The target is the ATP synthase epsilon chain from a Rickettsiales bacterium: MITEIVSPSKIIFSENIDFIILPGEEGDLGIFDKHTPTITNLRIGLIYIYKDSSLFKLFLISKGVCEITEEKCTILTEEAEDTNDIKIEVMKKLLSENKKNKIVEQKIKALENKYYS

The starting binder is a nanobody, numbered sequentially along its chain rather than by an antibody scheme: EVQLLESGGGLVQPGGSLRLSCAASGRTSSLLLMGWFRQAPGKGREFVATIILEPGVTYYGDSVKGRFTISRDNSKNTAYLQMNSLRAEDTAVYYCAAGTGFSFNLESAESYDYWGQGTQVTVSS

Predicted starting complex, target first:
Amino acid sequence: MITEIVSPSKIIFSENIDFIILPGEEGDLGIFDKHTPTITNLRIGLIYIYKDSSLFKLFLISKGVCEITEEKCTILTEEAEDTNDIKIEVMKKLLSENKKNKIVEQKIKALENKYYS
Amino acid sequence: EVQLLESGGGLVQPGGSLRLSCAASGRTSSLLLMGWFRQAPGKGREFVATIILEPGVTYYGDSVKGRFTISRDNSKNTAYLQMNSLRAEDTAVYYCAAGTGFSFNLESAESYDYWGQGTQVTVSS
């Protein structure tokens, strides 16, 4: 299925992939090709993208929405970052300077709890 | 129609190990995921672990991550749950579940179409 991750300013990711796990508001969602059309809300968390039976990309997103059709999965979010580009130590310093920053706290929690497959 | 049969439950001391098996039979070619849920006395059903049969991706509930391992055999008709470092709070009836949907919530019982009868695990101090 064609999968896109889109922010207000640009397309962050656009590729044909096999399987995706999304951070749905009510729990993690697995999606294969040939699924029924739906729209679902996403929490702050990780998107696991699989291609050729292996993990291809791992993105950290802010809150967002996934629009799913038979041929396309479109993720709309204000922020998406490839986890390979994230320096968690910098994020932990920001949290120590303002311990009430729930967004940064949730992002750190997601990064520390990532799954291997 | 798919039938699920659990085995391997029993009594074990804290810190011990057990391995559960779930054998699927019938029209198993439609299965996309197999997993385990548990229910302790007086509590609701809790997600334990699931495996997405292709490509073999595993996913665990927070309470068992690092202690339990889910796997499958080569035929993808049998799922295993290796339970290590068992604790009293792991005492429950363990249910095998299987799903056929192309989209699913990994932790939601509603994503699983077929259920076993359950096997008792008791961790006694």

The site centres on a stretch of the target from E26 to H35, which includes a strand at G27 to I31. The nanobody's CDR3 loop lies along it, with binder residues F102, F104 and L106 making backbone hydrogen bonds to target F32, G30 and D28, respectively. CDR1 also touches target F32, while CDR2 reaches target F19, F32, Y50, S53 and Y115.

All structures and binding changes here are computed predictions, and none is a lab measurement. Each mutant is built from, and compared with, the best design so far, called the reference.

## Tyrosine at 106

What happens with L to Y at position 106, in CDR3?

Result: The mutant ranks lower. The original leucine makes a backbone hydrogen bond with target D28, but with tyrosine the prediction finds no reliable binding arrangement. The larger, flatter side chain may fit poorly here, though there are no trustworthy new contacts to check this against.

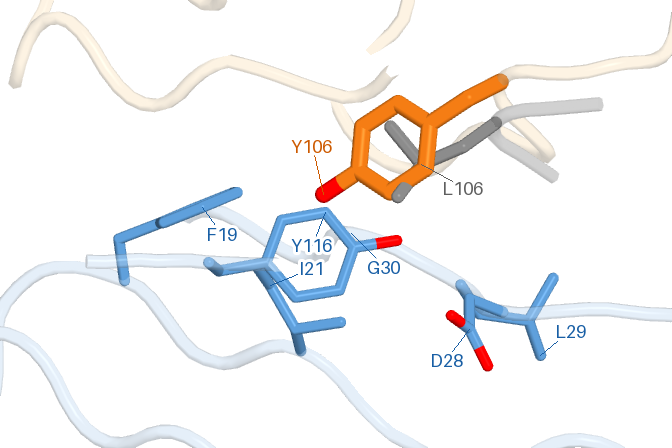
L to Y at position 106 near target I21, D28 and G30, with the old side chain in gray, the new one in orange and target residues in blue. Dashes in these pictures mark polar contacts in a single prediction; only those that persist from model to model count as bonds in the text.

## Proline at 105

How does the neighbouring CDR3 residue take N to P at position 105?

Result: The mutation is predicted to weaken binding greatly. The asparagine hydrogen-bonds to the backbone of target E26 and rests against G27 and L29, whereas the proline mutant cannot be placed on the target with confidence. Proline restricts the backbone and lacks an amide hydrogen, so it plausibly disturbs a segment that pairs with the target's strand.

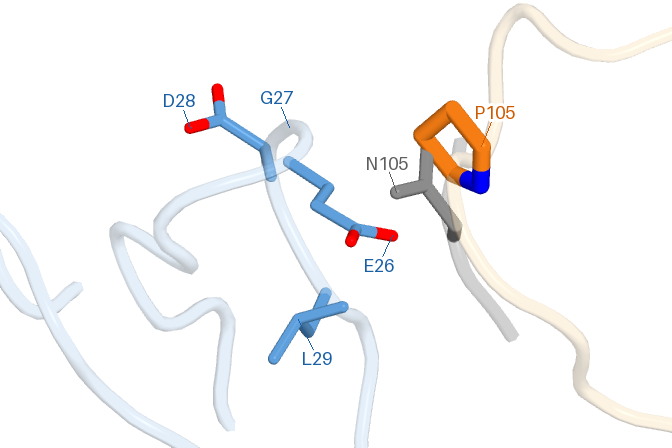
N to P at position 105, beside target E26, G27, D28 and L29.

## Glycine at 106

What about removing a side chain, with L to G at position 106?

Result: This mutant comes out far behind in the prediction. Glycine could in principle keep leucine's backbone bond to target D28, yet no dependable complex emerges. The side chain probably matters too, by filling space or limiting the loop's flexibility.

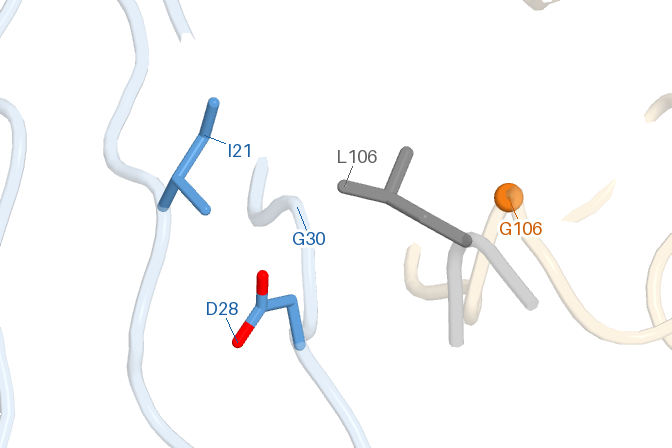
L to G at position 106, with target I21, D28 and G30.

## Leucine at 105

How does a similarly sized nonpolar residue fare, with N to L at position 105?

Result: The mutant ranks higher and becomes the reference. Leucine gives up the hydrogen bond to the target's E26 backbone and lies against E26 instead, while keeping contact with G27 and L29. That bond is evidently dispensable in the model. A nonpolar side chain may be a better partner for target L29 and the exposed backbone around G27.

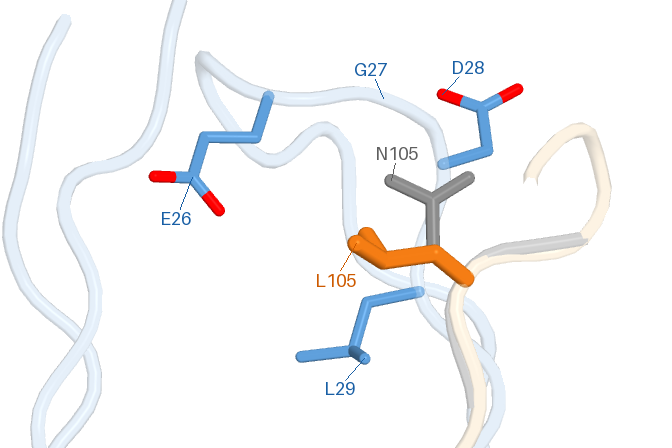
N to L at position 105, alongside target E26 through L29.

## Tryptophan at 104

What does a larger ring do in CDR3, with F to W at position 104?

Result: Predicted binding weakens sharply. Phenylalanine sits against target F19, G30 and F32 and makes a backbone hydrogen bond with G30. Tryptophan loses that bond and only grazes D28, L29 and G30. Its double ring seems too bulky to occupy the same spot while the backbones stay paired.

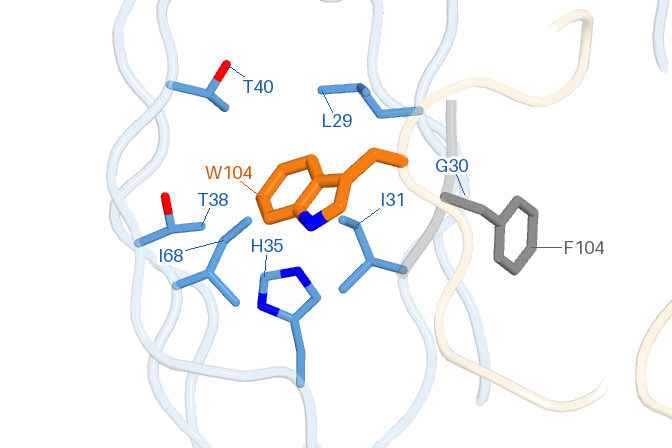
F to W at position 104, with target residues including L29, G30, I31 and H35.

## Isoleucine at 57

In CDR2, what comes of adding one carbon with V to I at position 57?

Result: The two designs rank about level, so valine stays. In the reference, valine touches target Y50 and Y116. Isoleucine keeps Y50 and trades Y116 for F19 and S117. Either branched, nonpolar residue appears adequate among these aromatic side chains.

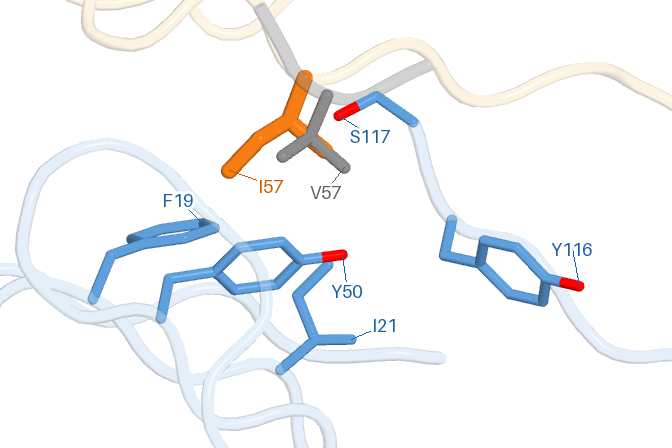
V to I at position 57, among target F19, Y50, Y116 and S117.

## Phenylalanine at 55

How does CDR2 respond to P to F at position 55?

Result: The prediction hardly moves, and proline is retained. Proline contacts target Y50 and S53, while phenylalanine reaches D18, F19, F32 and S53. The Y50 contact disappears, as does a hydrogen bond from binder E54 to target S53. Gains and losses may cancel, a reminder that touching more residues need not improve a design.

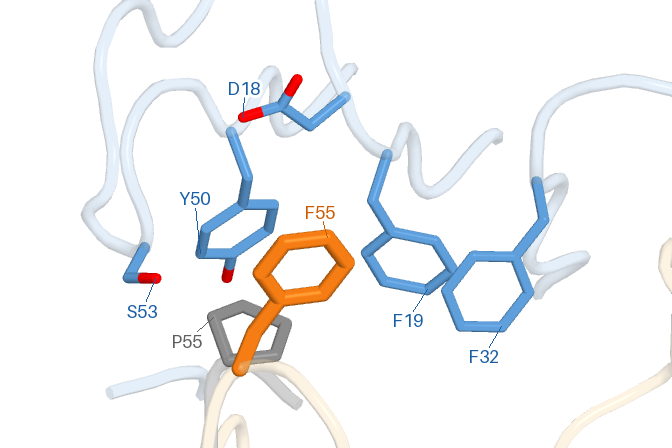
P to F at position 55, near target D18, F19, F32, Y50 and S53.

## Phenylalanine at 32

What is the effect of L to F at position 32, in the binder's CDR1?

Result: The mutant falls behind in the prediction. Both side chains lean on the target's own F32, so the ring finds no new partner. Elsewhere, binder L106 stops packing against target D28. The extra bulk may shift how the nanobody sits, but the local contacts do not explain the drop.

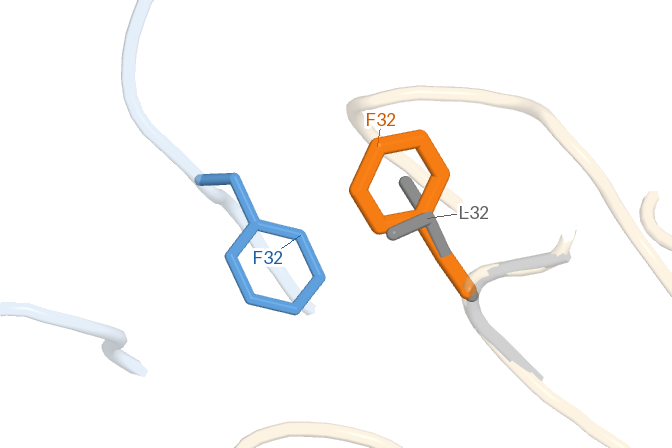
L to F at binder position 32, next to the target's F32.

## Glutamate at 105

What does a negative charge do in CDR3, with L to E at position 105?

Result: The mutation is predicted to weaken binding, so leucine remains. Of leucine's contacts with target E26, G27 and L29, glutamate keeps only L29. Binder Y59 also loses its packing against target D28. With acidic E26 and D28 close by, charge repulsion is a likely contributor.

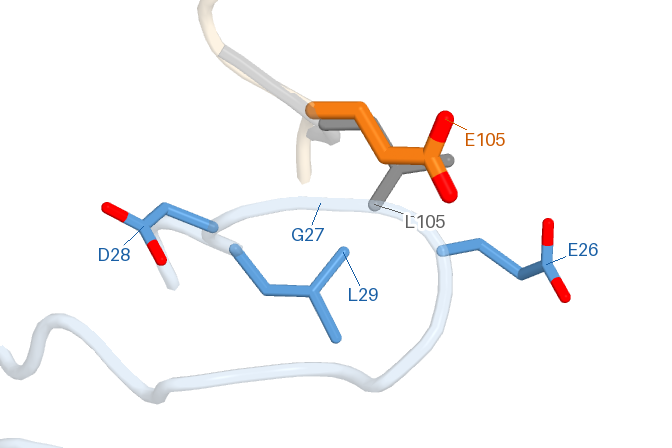
L to E at position 105, close to target E26, G27, D28 and L29.

## Leucine at 102

How does CDR3 handle losing a ring, through F to L at position 102?

Result: The ranking is essentially unchanged, and the reference stands. Like phenylalanine, leucine makes a backbone hydrogen bond with target F32 and nestles against F32, K34 and H35. These contacts apparently do not require an aromatic side chain.

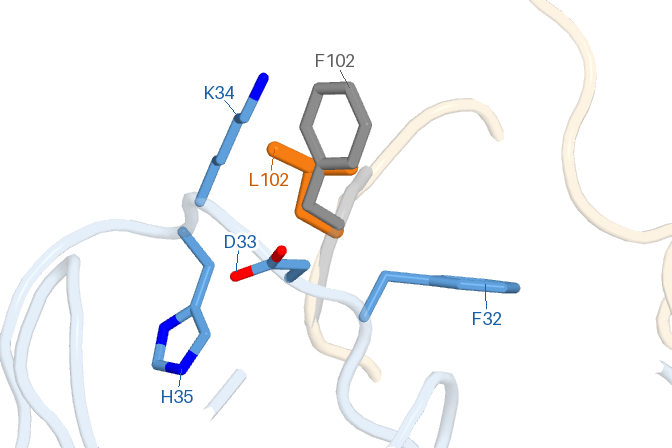
F to L at position 102, with target F32, D33, K34 and H35.

## Tyrosine at 104

What follows from adding a hydroxyl group, with F to Y at position 104?

Result: The mutant comes out ahead in the prediction and is the new reference, carrying L105 and Y104. Tyrosine preserves the backbone bond with target G30 and the packing on F32, though it no longer packs against F19 or G30. Binder L106 gains contact with target L29 and G30, while binder E54 loses its hydrogen bond to target S53.

The hydroxyl has no evident bonding partner on the target, so the benefit may come from a small resettling of CDR3. Together with the tryptophan mutant, this suggests that a single ring fits here better than a double one.

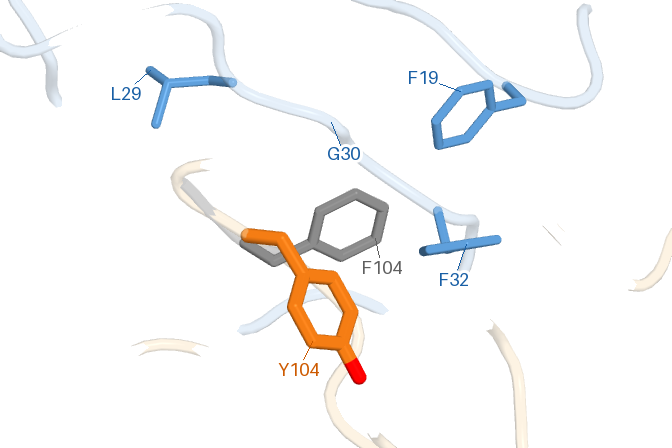
F to Y at position 104, among target F19, L29, G30 and F32.

## Isoleucine at 106

How does an isomer compare, with L to I at position 106?

Result: It ranks lower, and leucine is kept. In this reference, leucine contacts target I21, L29 and G30. Isoleucine holds on to I21 and the backbone bond with D28, but packs against D28 in place of L29 and G30. Contacts gained elsewhere do not make up the difference: binder E54 with target S53, P55 with Y50, and Y104 with F19.

Isoleucine branches closer to the backbone, which may spoil the fit. With tyrosine and glycine also behind, this position seems sensitive to both size and shape.

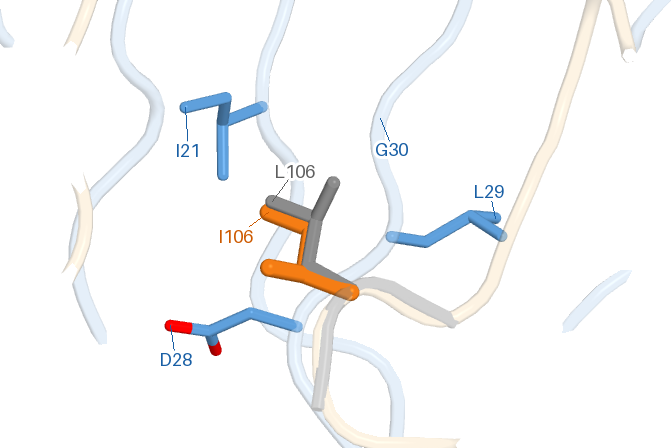
L to I at position 106, beside target I21, D28, L29 and G30.

## Alanine at 101

What does one methyl group do in CDR3, with G to A at position 101?

Result: Predicted binding stays about the same, so glycine remains. Both residues only brush target F32. The position lies at the margin of the interface, where a methyl group seems to have little to gain or disturb.

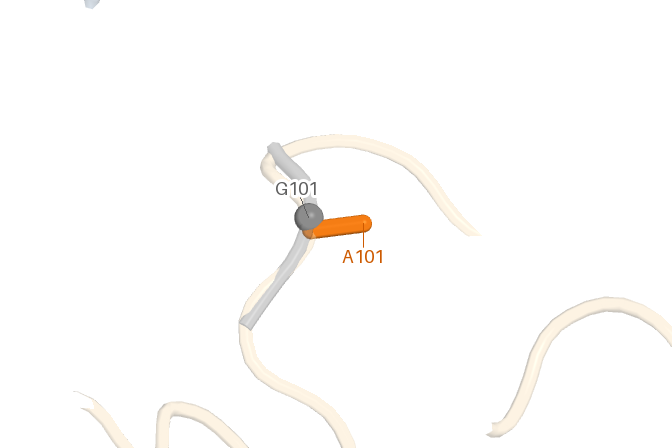
G to A at position 101, with no target residue near enough to be drawn.

## Histidine at 103

What happens in CDR3 with S to H at position 103?

Result: The mutant ranks far lower and is dropped. Serine makes only slight contact with target G30 and I31, and histidine only with G30. Binder E54 regains its hydrogen bond to target S53. These small changes do not account for so large a fall. One possibility is that a ring crowds the backbone pairing on either side, at binder positions 102 and 104.

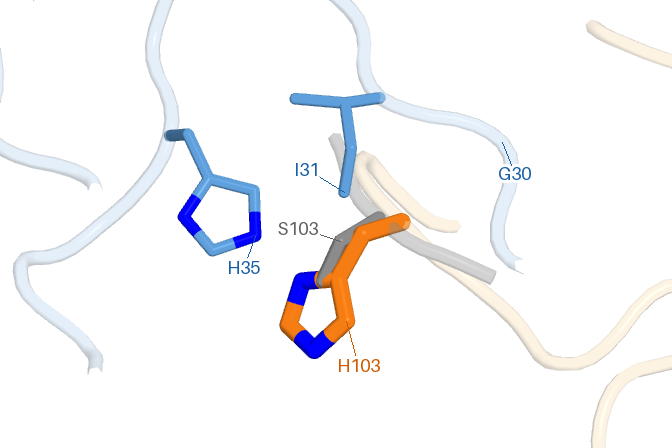
S to H at position 103, near target G30, I31 and H35.

## Arginine at 59 and histidine at 102

How do two mutations fare together, Y to R at position 59 in CDR2 and F to H at position 102 in CDR3?

Result: The pair is predicted to strengthen binding greatly, and this mutant becomes the reference. Binder Y59 hydrogen-bonds to target D28 and packs against D28 and Y115. Arginine instead forms a salt bridge with D28, lies against Y115 and Y116, and hydrogen-bonds to Y116. Its long, positively charged side chain suits an acid flanked by aromatic rings.

At 102, histidine keeps the backbone bond with target F32 and the contact with H35. It gives up packing on F32 and K34, but adds a backbone bond with D33 and a hydrogen bond to the backbone of K34, a reasonable match for this polar loop.

Elsewhere, binder E54 bonds to target S53, P55 meets Y50 and V57 meets Y116, while binder L106 loses contact with target I21, L29 and G30. Neither mutation is tested alone, so the gain cannot be assigned to either one.

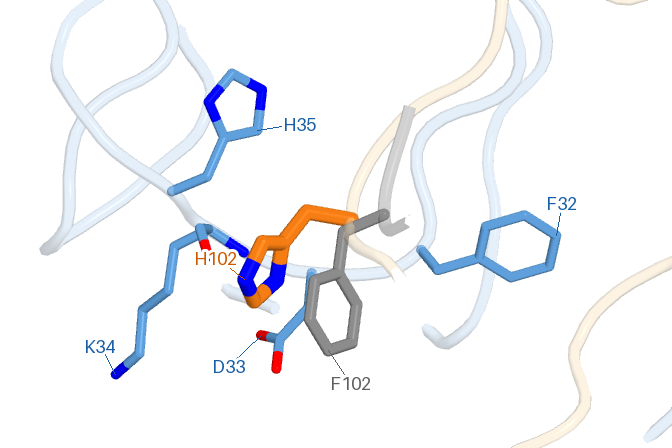
F to H at position 102, with target F32, D33, K34 and H35.

## What this target favors

The best design overall carries R59, H102, Y104 and L105. It ranks far higher than the start, and its interface is predicted with confidence: EVQLLESGGGLVQPGGSLRLSCAASGRTSSLLLMGWFRQAPGKGREFVATIILEPGVTRYGDSVKGRFTISRDNSKNTAYLQMNSLRAEDTAVYYCAAGTGHSYLLESAESYDYWGQGTQVTVSS

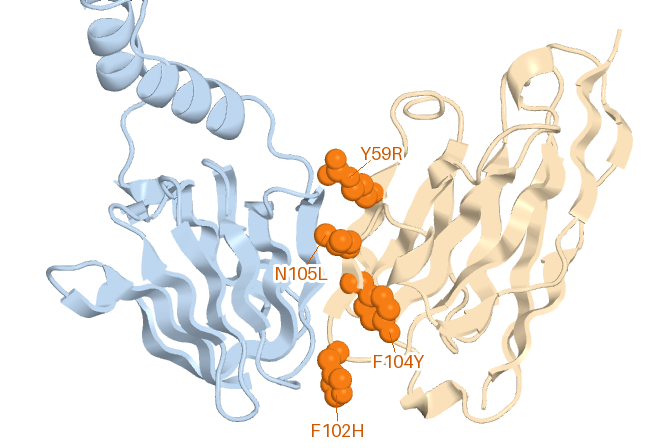
The whole final complex, with the target in pale blue, the binder in pale orange and side chains that differ from the start as orange spheres.

The predictions favor a CDR3 that pairs backbone to backbone with the target, through binder positions 102, 104 and 106. Within that segment, they prefer tyrosine at 104 beside target F32, nonpolar leucine at 105 against E26, G27 and L29, and leucine at 106 by D28. Position 103 does well with a small serine, which in the best design touches target I31 and hydrogen-bonds to H35. Arginine at 59, facing target D28, Y115 and Y116, is favored in combination with histidine at 102, facing the F32 to H35 loop.

Binder positions 55, 57 and 101 tolerate the nonpolar replacements tried, without benefit. The predictions argue against extra bulk at binder positions 32 and 103, a double ring at 104, proline or a negative charge at 105, and tyrosine, glycine or isoleucine at 106.